# Side-chain replacements in a minibinder against a gp53-like domain

The target is a gp53-like domain-containing protein from Enterobacterales, and the sequence used here may be a single domain of it. The binding site is a largely hydrophobic surface of β-strands, bordered by loops and a helical stretch near the N-terminus.

Target sequence: MASTATFDRVFQNLRLGEAAKMPAASGGLAANGWAKIPVAINKNLVIQWGVISTSTTSLSYICDIKFPISFPSACVSVSIGSGVYTGDLDRNTRYRNLKQEVTLALPGTTGIQAQLIVTDGTTGDARFLQWVAFGY

The binder has 91 residues and meets this site with its first two helices.

Starting design: SNNAIQAERALKFLQELTQALKEDKDNDPDVSLHAINVLQGYAQFLIDLNKLYVPGEPEAKKVIKKLKKFLKKLKKFKKKVKKIKAAKAAS

Predicted starting complex, target first:
Amino acid sequence: MASTATFDRVFQNLRLGEAAKMPAASGGLAANGWAKIPVAINKNLVIQWGVISTSTTSLSYICDIKFPISFPSACVSVSIGSGVYTGDLDRNTRYRNLKQEVTLALPGTTGIQAQLIVTDGTTGDARFLQWVAFGY
Amino acid sequence: SNNAIQAERALKFLQELTQALKEDKDNDPDVSLHAINVLQGYAQFLIDLNKLYVPGEPEAKKVIKKLKKFLKKLKKFKKKVKKIKAAKAAS
């Protein structure tokens, strides 16, 4: 699967992050960031995002994702994108063929644990997990 | 898959939040429009993620259909909020 190209498309679909940067919302706009978006009187939607990186020397690895802020009440859902490679993807077909699976623990208000499982049989490559957390 | 499970959980909450937006008749239309745009974006993100990872998986297909139906309902709701905003501006 071409996970990195689809990740860019996913981020474009979340270009409401640009809308979440509007003055009516508050947030910490960074690579690992957050936004509180008013959705009703005294109700905010909280969206958080980030990237963690890991270098796997094995086919399984436990990643600790810490949210930039604590959700006030609950984290409802965490979605995981495939890794982000910052190099030249059009010249390196290995990165277009990297495959992994992620299993998520139940989320807490401060974070979530993820198990990254390499499914293409290669070790030693950097693996990235982009995550988006949704809650209140 | 995990992404399909997470999308179902998120969809349930998105539906509840949409209902809360509809019930708050004193809400600022601009706030409602921003909230709807965020809900649309997140639902579309979940669709695209599930299409990529598991394009043939039954769970992914089911949740994508539910998310697309939710997006249609949001589009109708968004039009209603835009009419409310226009009516207030014309008063």

All structures here are predictions, and each effect on binding is computed from them rather than measured. Every round alters the baseline, meaning the best design so far.

## Round 1: Tyr42Gln

Binder Tyr42, in helix 2, rests against target Val132 and Phe134. With glutamine in its place, predicted binding is reduced. The variant has no reliably modelled position on the target, but a smaller, polar amide is probably poor cover for these nonpolar strand residues.

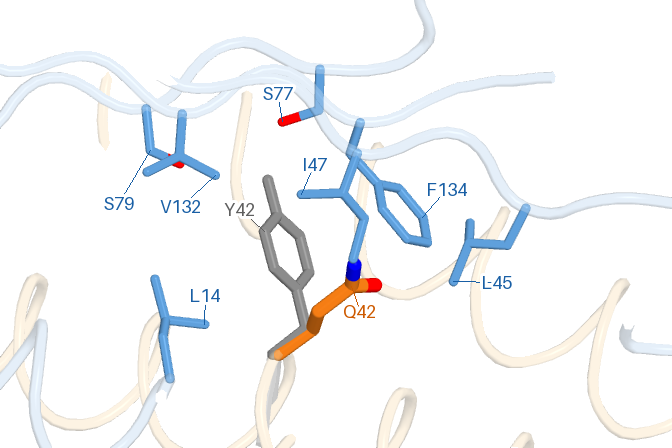
Tyr42Gln, with the old side chain in gray, the new one in orange and target residues, including Val132 and Phe134, in blue. The close-ups each come from a single predicted structure, whose polar contacts are dashed; the text follows the consensus of the predictions, so the two can differ.

## Round 2: Leu49Lys

Further along helix 2, lysine replaces Leu49, which lies against target Ser79. The variant is predicted to bind worse, so leucine stays. The geometry of the complex is uncertain, though the cost of partly burying a charge is a plausible cause.

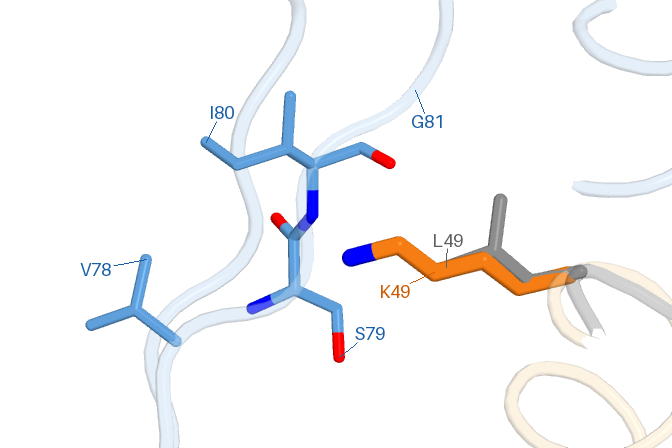
Leu49Lys beside target Val78, Ser79, Ile80 and Gly81.

## Round 3: Leu21Met

Leu21, in binder helix 1, only grazes target Val39 and Ala40. Methionine improves predicted binding greatly, and this variant becomes the baseline.

Met21 settles against target Val39. Elsewhere, binder Asn27 gains a hydrogen bond to that residue's backbone, and binder Phe13 reaches target Gly135. The longer, unbranched side chain may fit where leucine falls short, letting its neighbours sit closer too.

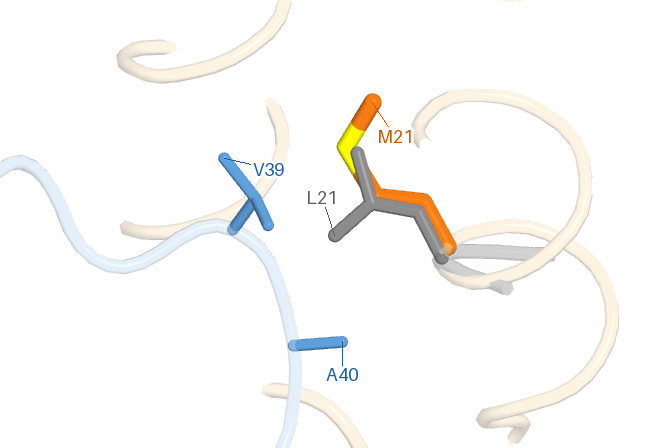
Leu21Met with target Val39 and Ala40.

## Round 4: Asn3Lys

Near the start of helix 1, Asn3 hydrogen-bonds to the backbone of target Ile80. Computed binding goes down with lysine, and asparagine is kept. Lysine still bonds to that backbone, and binder Leu52 even gains contact with target Thr6, so the contacts do not explain the decline.

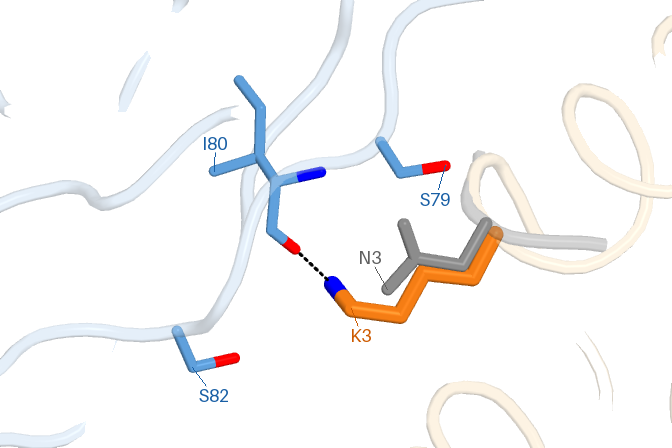
Asn3Lys near target Ser79, Ile80 and Ser82.

## Round 5: Phe45Lys

Binder Phe45, in helix 2, spans the target's helical Val10 and Leu14 and its strand residues Ser79 and Val132. With lysine, the modelled interface deteriorates sharply. No dependable arrangement emerges, probably because a narrow, charged side chain cannot stand in for a ring in this mostly nonpolar space.

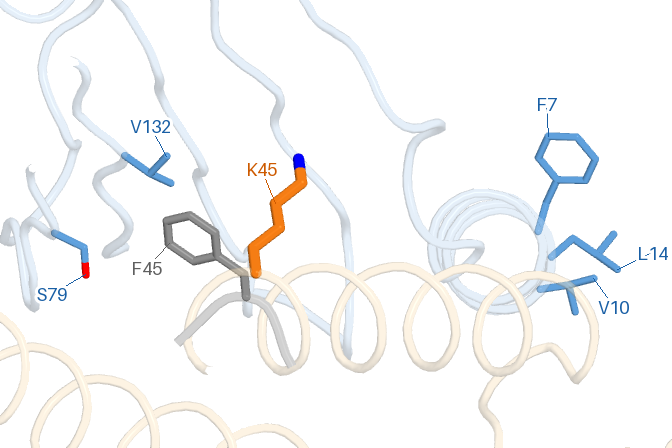
Phe45Lys among target Phe7, Val10, Leu14, Ser79 and Val132.

## Round 6: Leu52Ser

Leu52, late in helix 2, touches target Ala2. The serine variant is predicted to bind better and is carried forward.

Ser52 contacts target Met1, binder Asn3 now nestles against target Ile80, and binder Tyr53 loses contact with target Gly81. A small polar residue may suit this edge of the site, although chain ends are often mobile and the contact with Met1 is weak evidence.

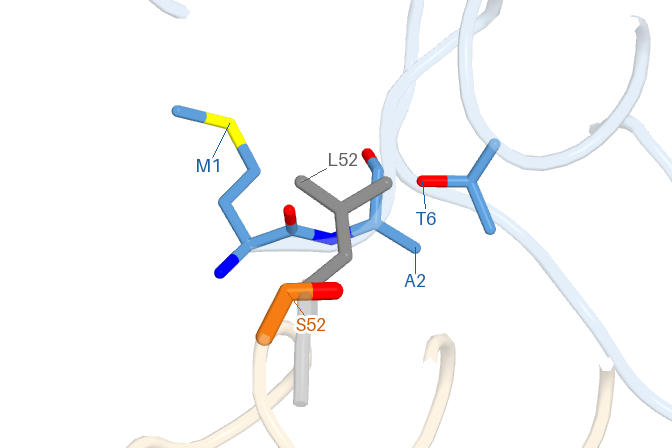
Leu52Ser with target Met1, Ala2 and Thr6.

## Round 7: Leu49Pro and Tyr53Phe

Both replacements fall in helix 2. In this baseline, Leu49 merely brushes target Thr6, Phe7, Ser79 and Ile80, while Tyr53 leans on Ile80. Together they reduce predicted binding substantially, and neither is kept.

Phe53 touches target Ile80, Gly81, Ser82 and Val102 and forms a backbone hydrogen bond with Ile80. However, Pro49 makes no lasting contact, binder Asn3 loses its hold on target Ile80, and binder Gln6 stops packing against target Val78. Proline probably distorts the helix, though the two effects cannot be separated.

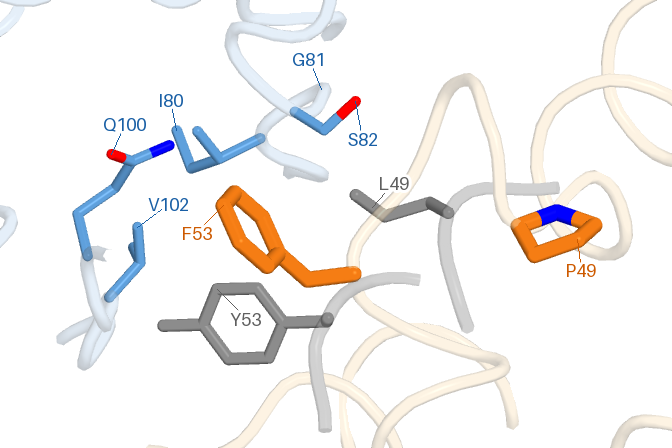
Leu49Pro and Tyr53Phe with target Ile80, Gly81, Ser82 and Val102.

## Round 8: Ala10Met and Val38Met

Ala10 in helix 1 sits against target Phe134, and Val38 in helix 2 against target Ile37. With methionine at both, computed binding drops steeply. The binder cannot be placed with confidence. One or both positions may lack room for a longer side chain.

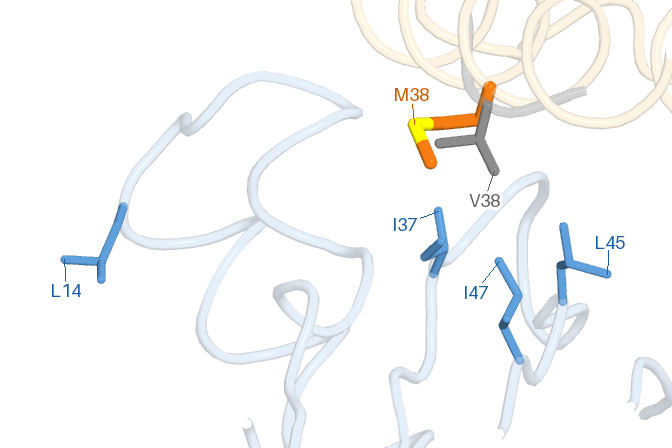
Val38Met near target Leu14, Ile37, Leu45 and Ile47.

## Round 9: Pro55Trp

Pro55 lies in the binder loop after helix 2 and has no consistent contact with the target. Tryptophan here is expected to hurt binding. It finds no steady partner either, and packing is lost between binder Asn3, Asp24 and Tyr42 and target Ile80, Ala40 and Ile47, respectively. Proline may help indirectly by shaping the loop.

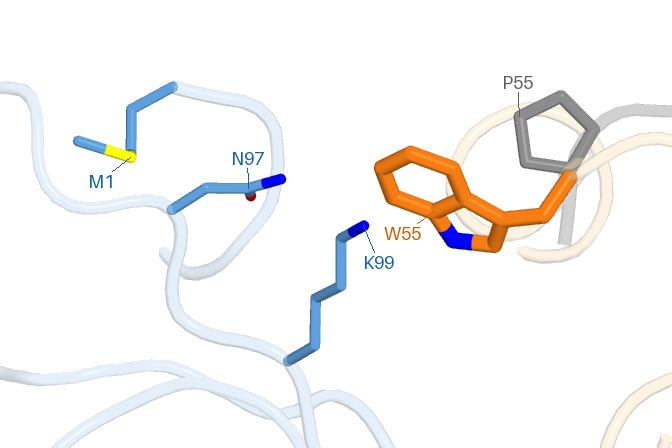
Pro55Trp with target Met1, Asn97 and Lys99.

## Round 10: Phe45Met

Methionine replaces binder Phe45, which now touches target Thr6, Phe7, Val10, Ser79 and Val132. Predicted binding is greatly reduced, and the complex has no trustworthy geometry. Taken with the lysine result, this suggests that hydrophobicity alone is not enough and that the ring's broad, rigid shape matters.

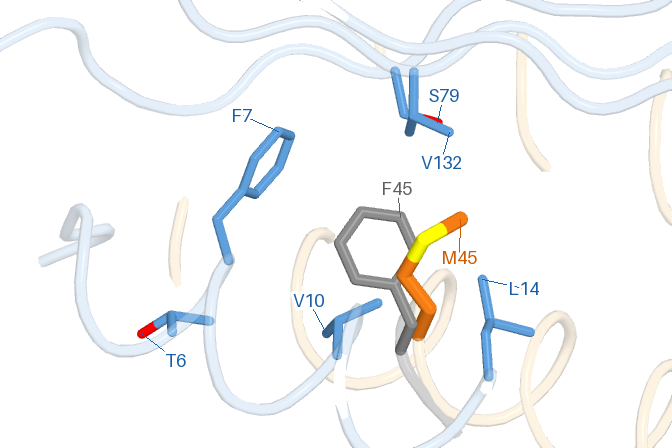
Phe45Met among target Phe7, Val10, Ser79 and Val132.

## Round 11: Asp24Phe

Asp24, in the loop between binder helices 1 and 2, contacts target Ala40 and Ile41 and hydrogen-bonds to the Ile41 backbone. The modelled interface deteriorates with phenylalanine, so aspartate stays.

Phe24 keeps only the Ala40 contact. Binder Asp48 loses a salt bridge with target Arg9, and binder Phe13 and Phe45 lose contact with target Gly135 and Thr6, respectively. The hydrogen bond may be a tether that extra bulk cannot replace.

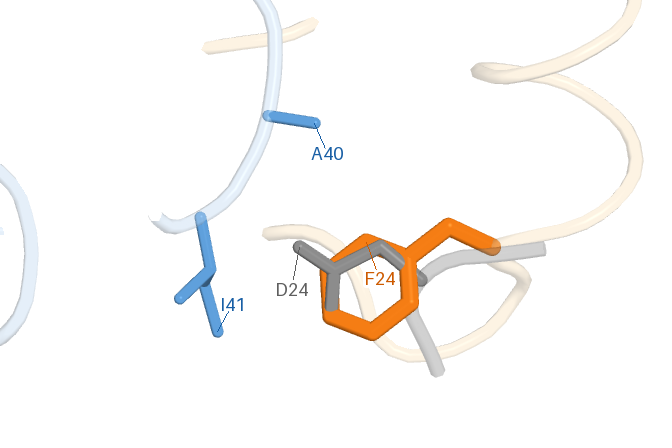
Asp24Phe beside target Ala40 and Ile41.

## Round 12: Asn2Gly and Ala35Leu

Asn2 in helix 1 hydrogen-bonds to the backbone of target Val102, and Ala35 in helix 2 lies against target Val39. The double replacement is predicted to bind far worse, and its placement is unresolved. Leucine may crowd a close fit, glycine may fray the helix, or both may contribute.

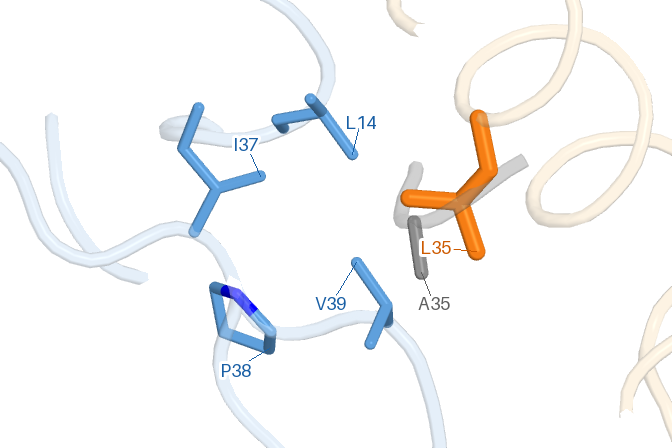
Ala35Leu with target Leu14, Ile37, Pro38 and Val39.

## Round 13: Phe13Leu and Tyr42Ile

Phe13 in helix 1 covers target Val76, Phe134, Gly135 and Tyr136, while Tyr42 in helix 2 touches target Ile47, Val132 and Phe134. Computed binding goes up with the pair, and both enter the baseline.

Leu13 keeps all its partners but Tyr136, and Ile42 meets target Leu14, Ile47 and Phe134. Binder Phe45 gains target Phe134 and gives up Thr6, while binder Ala10 and Leu14 lose contact with Phe134. The smaller aliphatic residues may allow a better fit around this target ring, but neither can be credited alone.

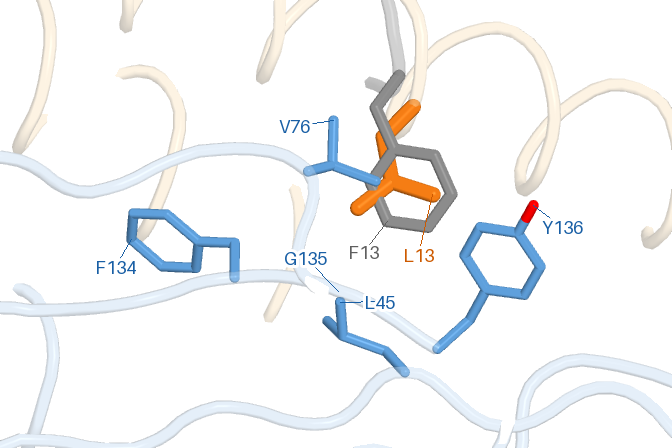
Phe13Leu with target Val76, Phe134, Gly135 and Tyr136.

## Round 14: Asp24Thr and Ile42Glu

Binder Asp24 holds the target loop at Ala40 and Ile41, and binder Ile42 sits among target Leu14, Ile47 and Phe134. Replacing both is expected to hurt binding badly, and no reliable complex results. Burying glutamate is a likely cause, in line with the glutamine result, but threonine may also disrupt the loop's hydrogen bond.

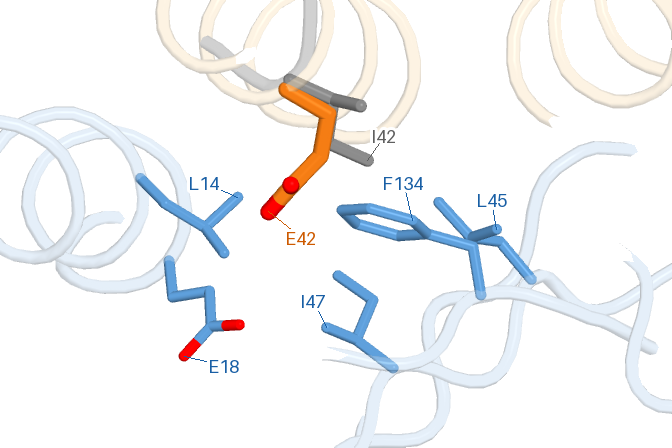
Ile42Glu among target Leu14, Glu18, Leu45, Ile47 and Phe134.

## Round 15: Leu39Phe

Binder Leu39, in helix 2, makes only glancing contact with target Leu45. With phenylalanine, predicted binding is essentially unchanged, and the baseline keeps leucine. The ring reaches target Val39 and Leu45, and binder Leu14 also meets Leu45, but the added contact brings no evident gain.

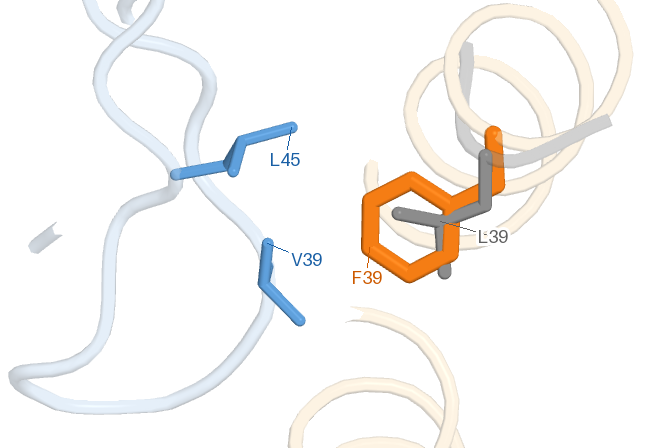
Leu39Phe beside target Val39 and Leu45.

## Round 16: Asn3Trp and Met21Ile

At opposite ends of helix 1, Asn3 bonds to the backbone of target Ile80 and Met21 rests on target Val39. With both replaced, computed binding falls a long way, leaving the binder's position uncertain. Tryptophan may be too bulky to keep the hydrogen bond, and branched isoleucine may lack methionine's reach. Either could be responsible.

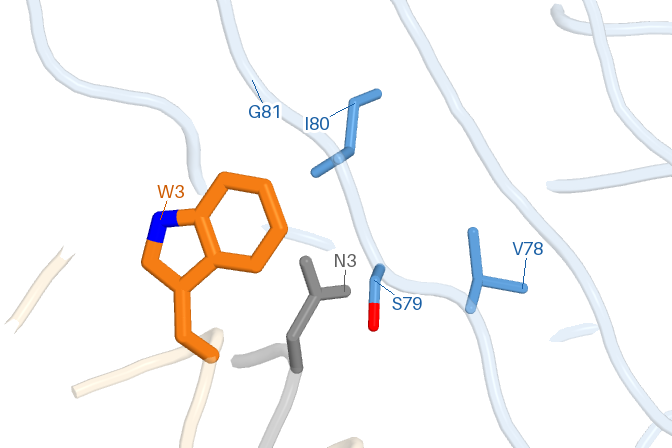
Asn3Trp near target Val78, Ser79, Ile80 and Gly81.

## The resulting design

The best design of the series comes from round 13 and carries Phe13Leu, Leu21Met, Tyr42Ile and Leu52Ser. It is predicted to bind far better than the starting design, and its interface is modelled with confidence.

Final sequence: SNNAIQAERALKLLQELTQAMKEDKDNDPDVSLHAINVLQGIAQFLIDLNKSYVPGEPEAKKVIKKLKKFLKKLKKFKKKVKKIKAAKAAS

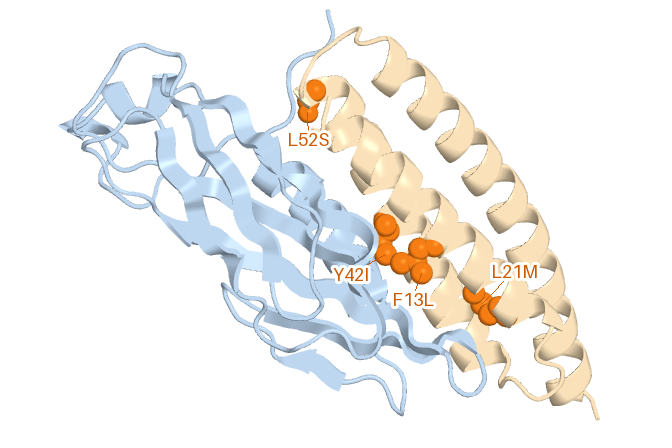
The whole final complex, with the target in pale blue, the binder in pale orange and side chains that differ from the start as orange spheres.

## What this target wants from a binder

The predictions favor a closely fitted hydrophobic centre. Binder position 45 does best with phenylalanine, which bridges the target's helical Phe7, Val10 and Phe11 and its strand residues Ser79, Val132 and Phe134. Beside it, leucine at 13 and isoleucine at 42 are favored as a pair over aromatics. Methionine at 21, against target Val39, gives the largest predicted gain.

Around the rim, the models favor polar residues that hydrogen-bond to the target's backbone, including binder Asn3, Gln6, Asp24 and Asn27. They also prefer serine to leucine at 52.

The predictions disfavor glutamine at binder position 42, lysine at 3, 45 or 49, methionine at 45, and bulky aromatics at loop positions 24 and 55. Proline within helix 2, glutamate at 42 and larger residues at 10, 35 or 38 also look risky, though that evidence comes only from paired replacements.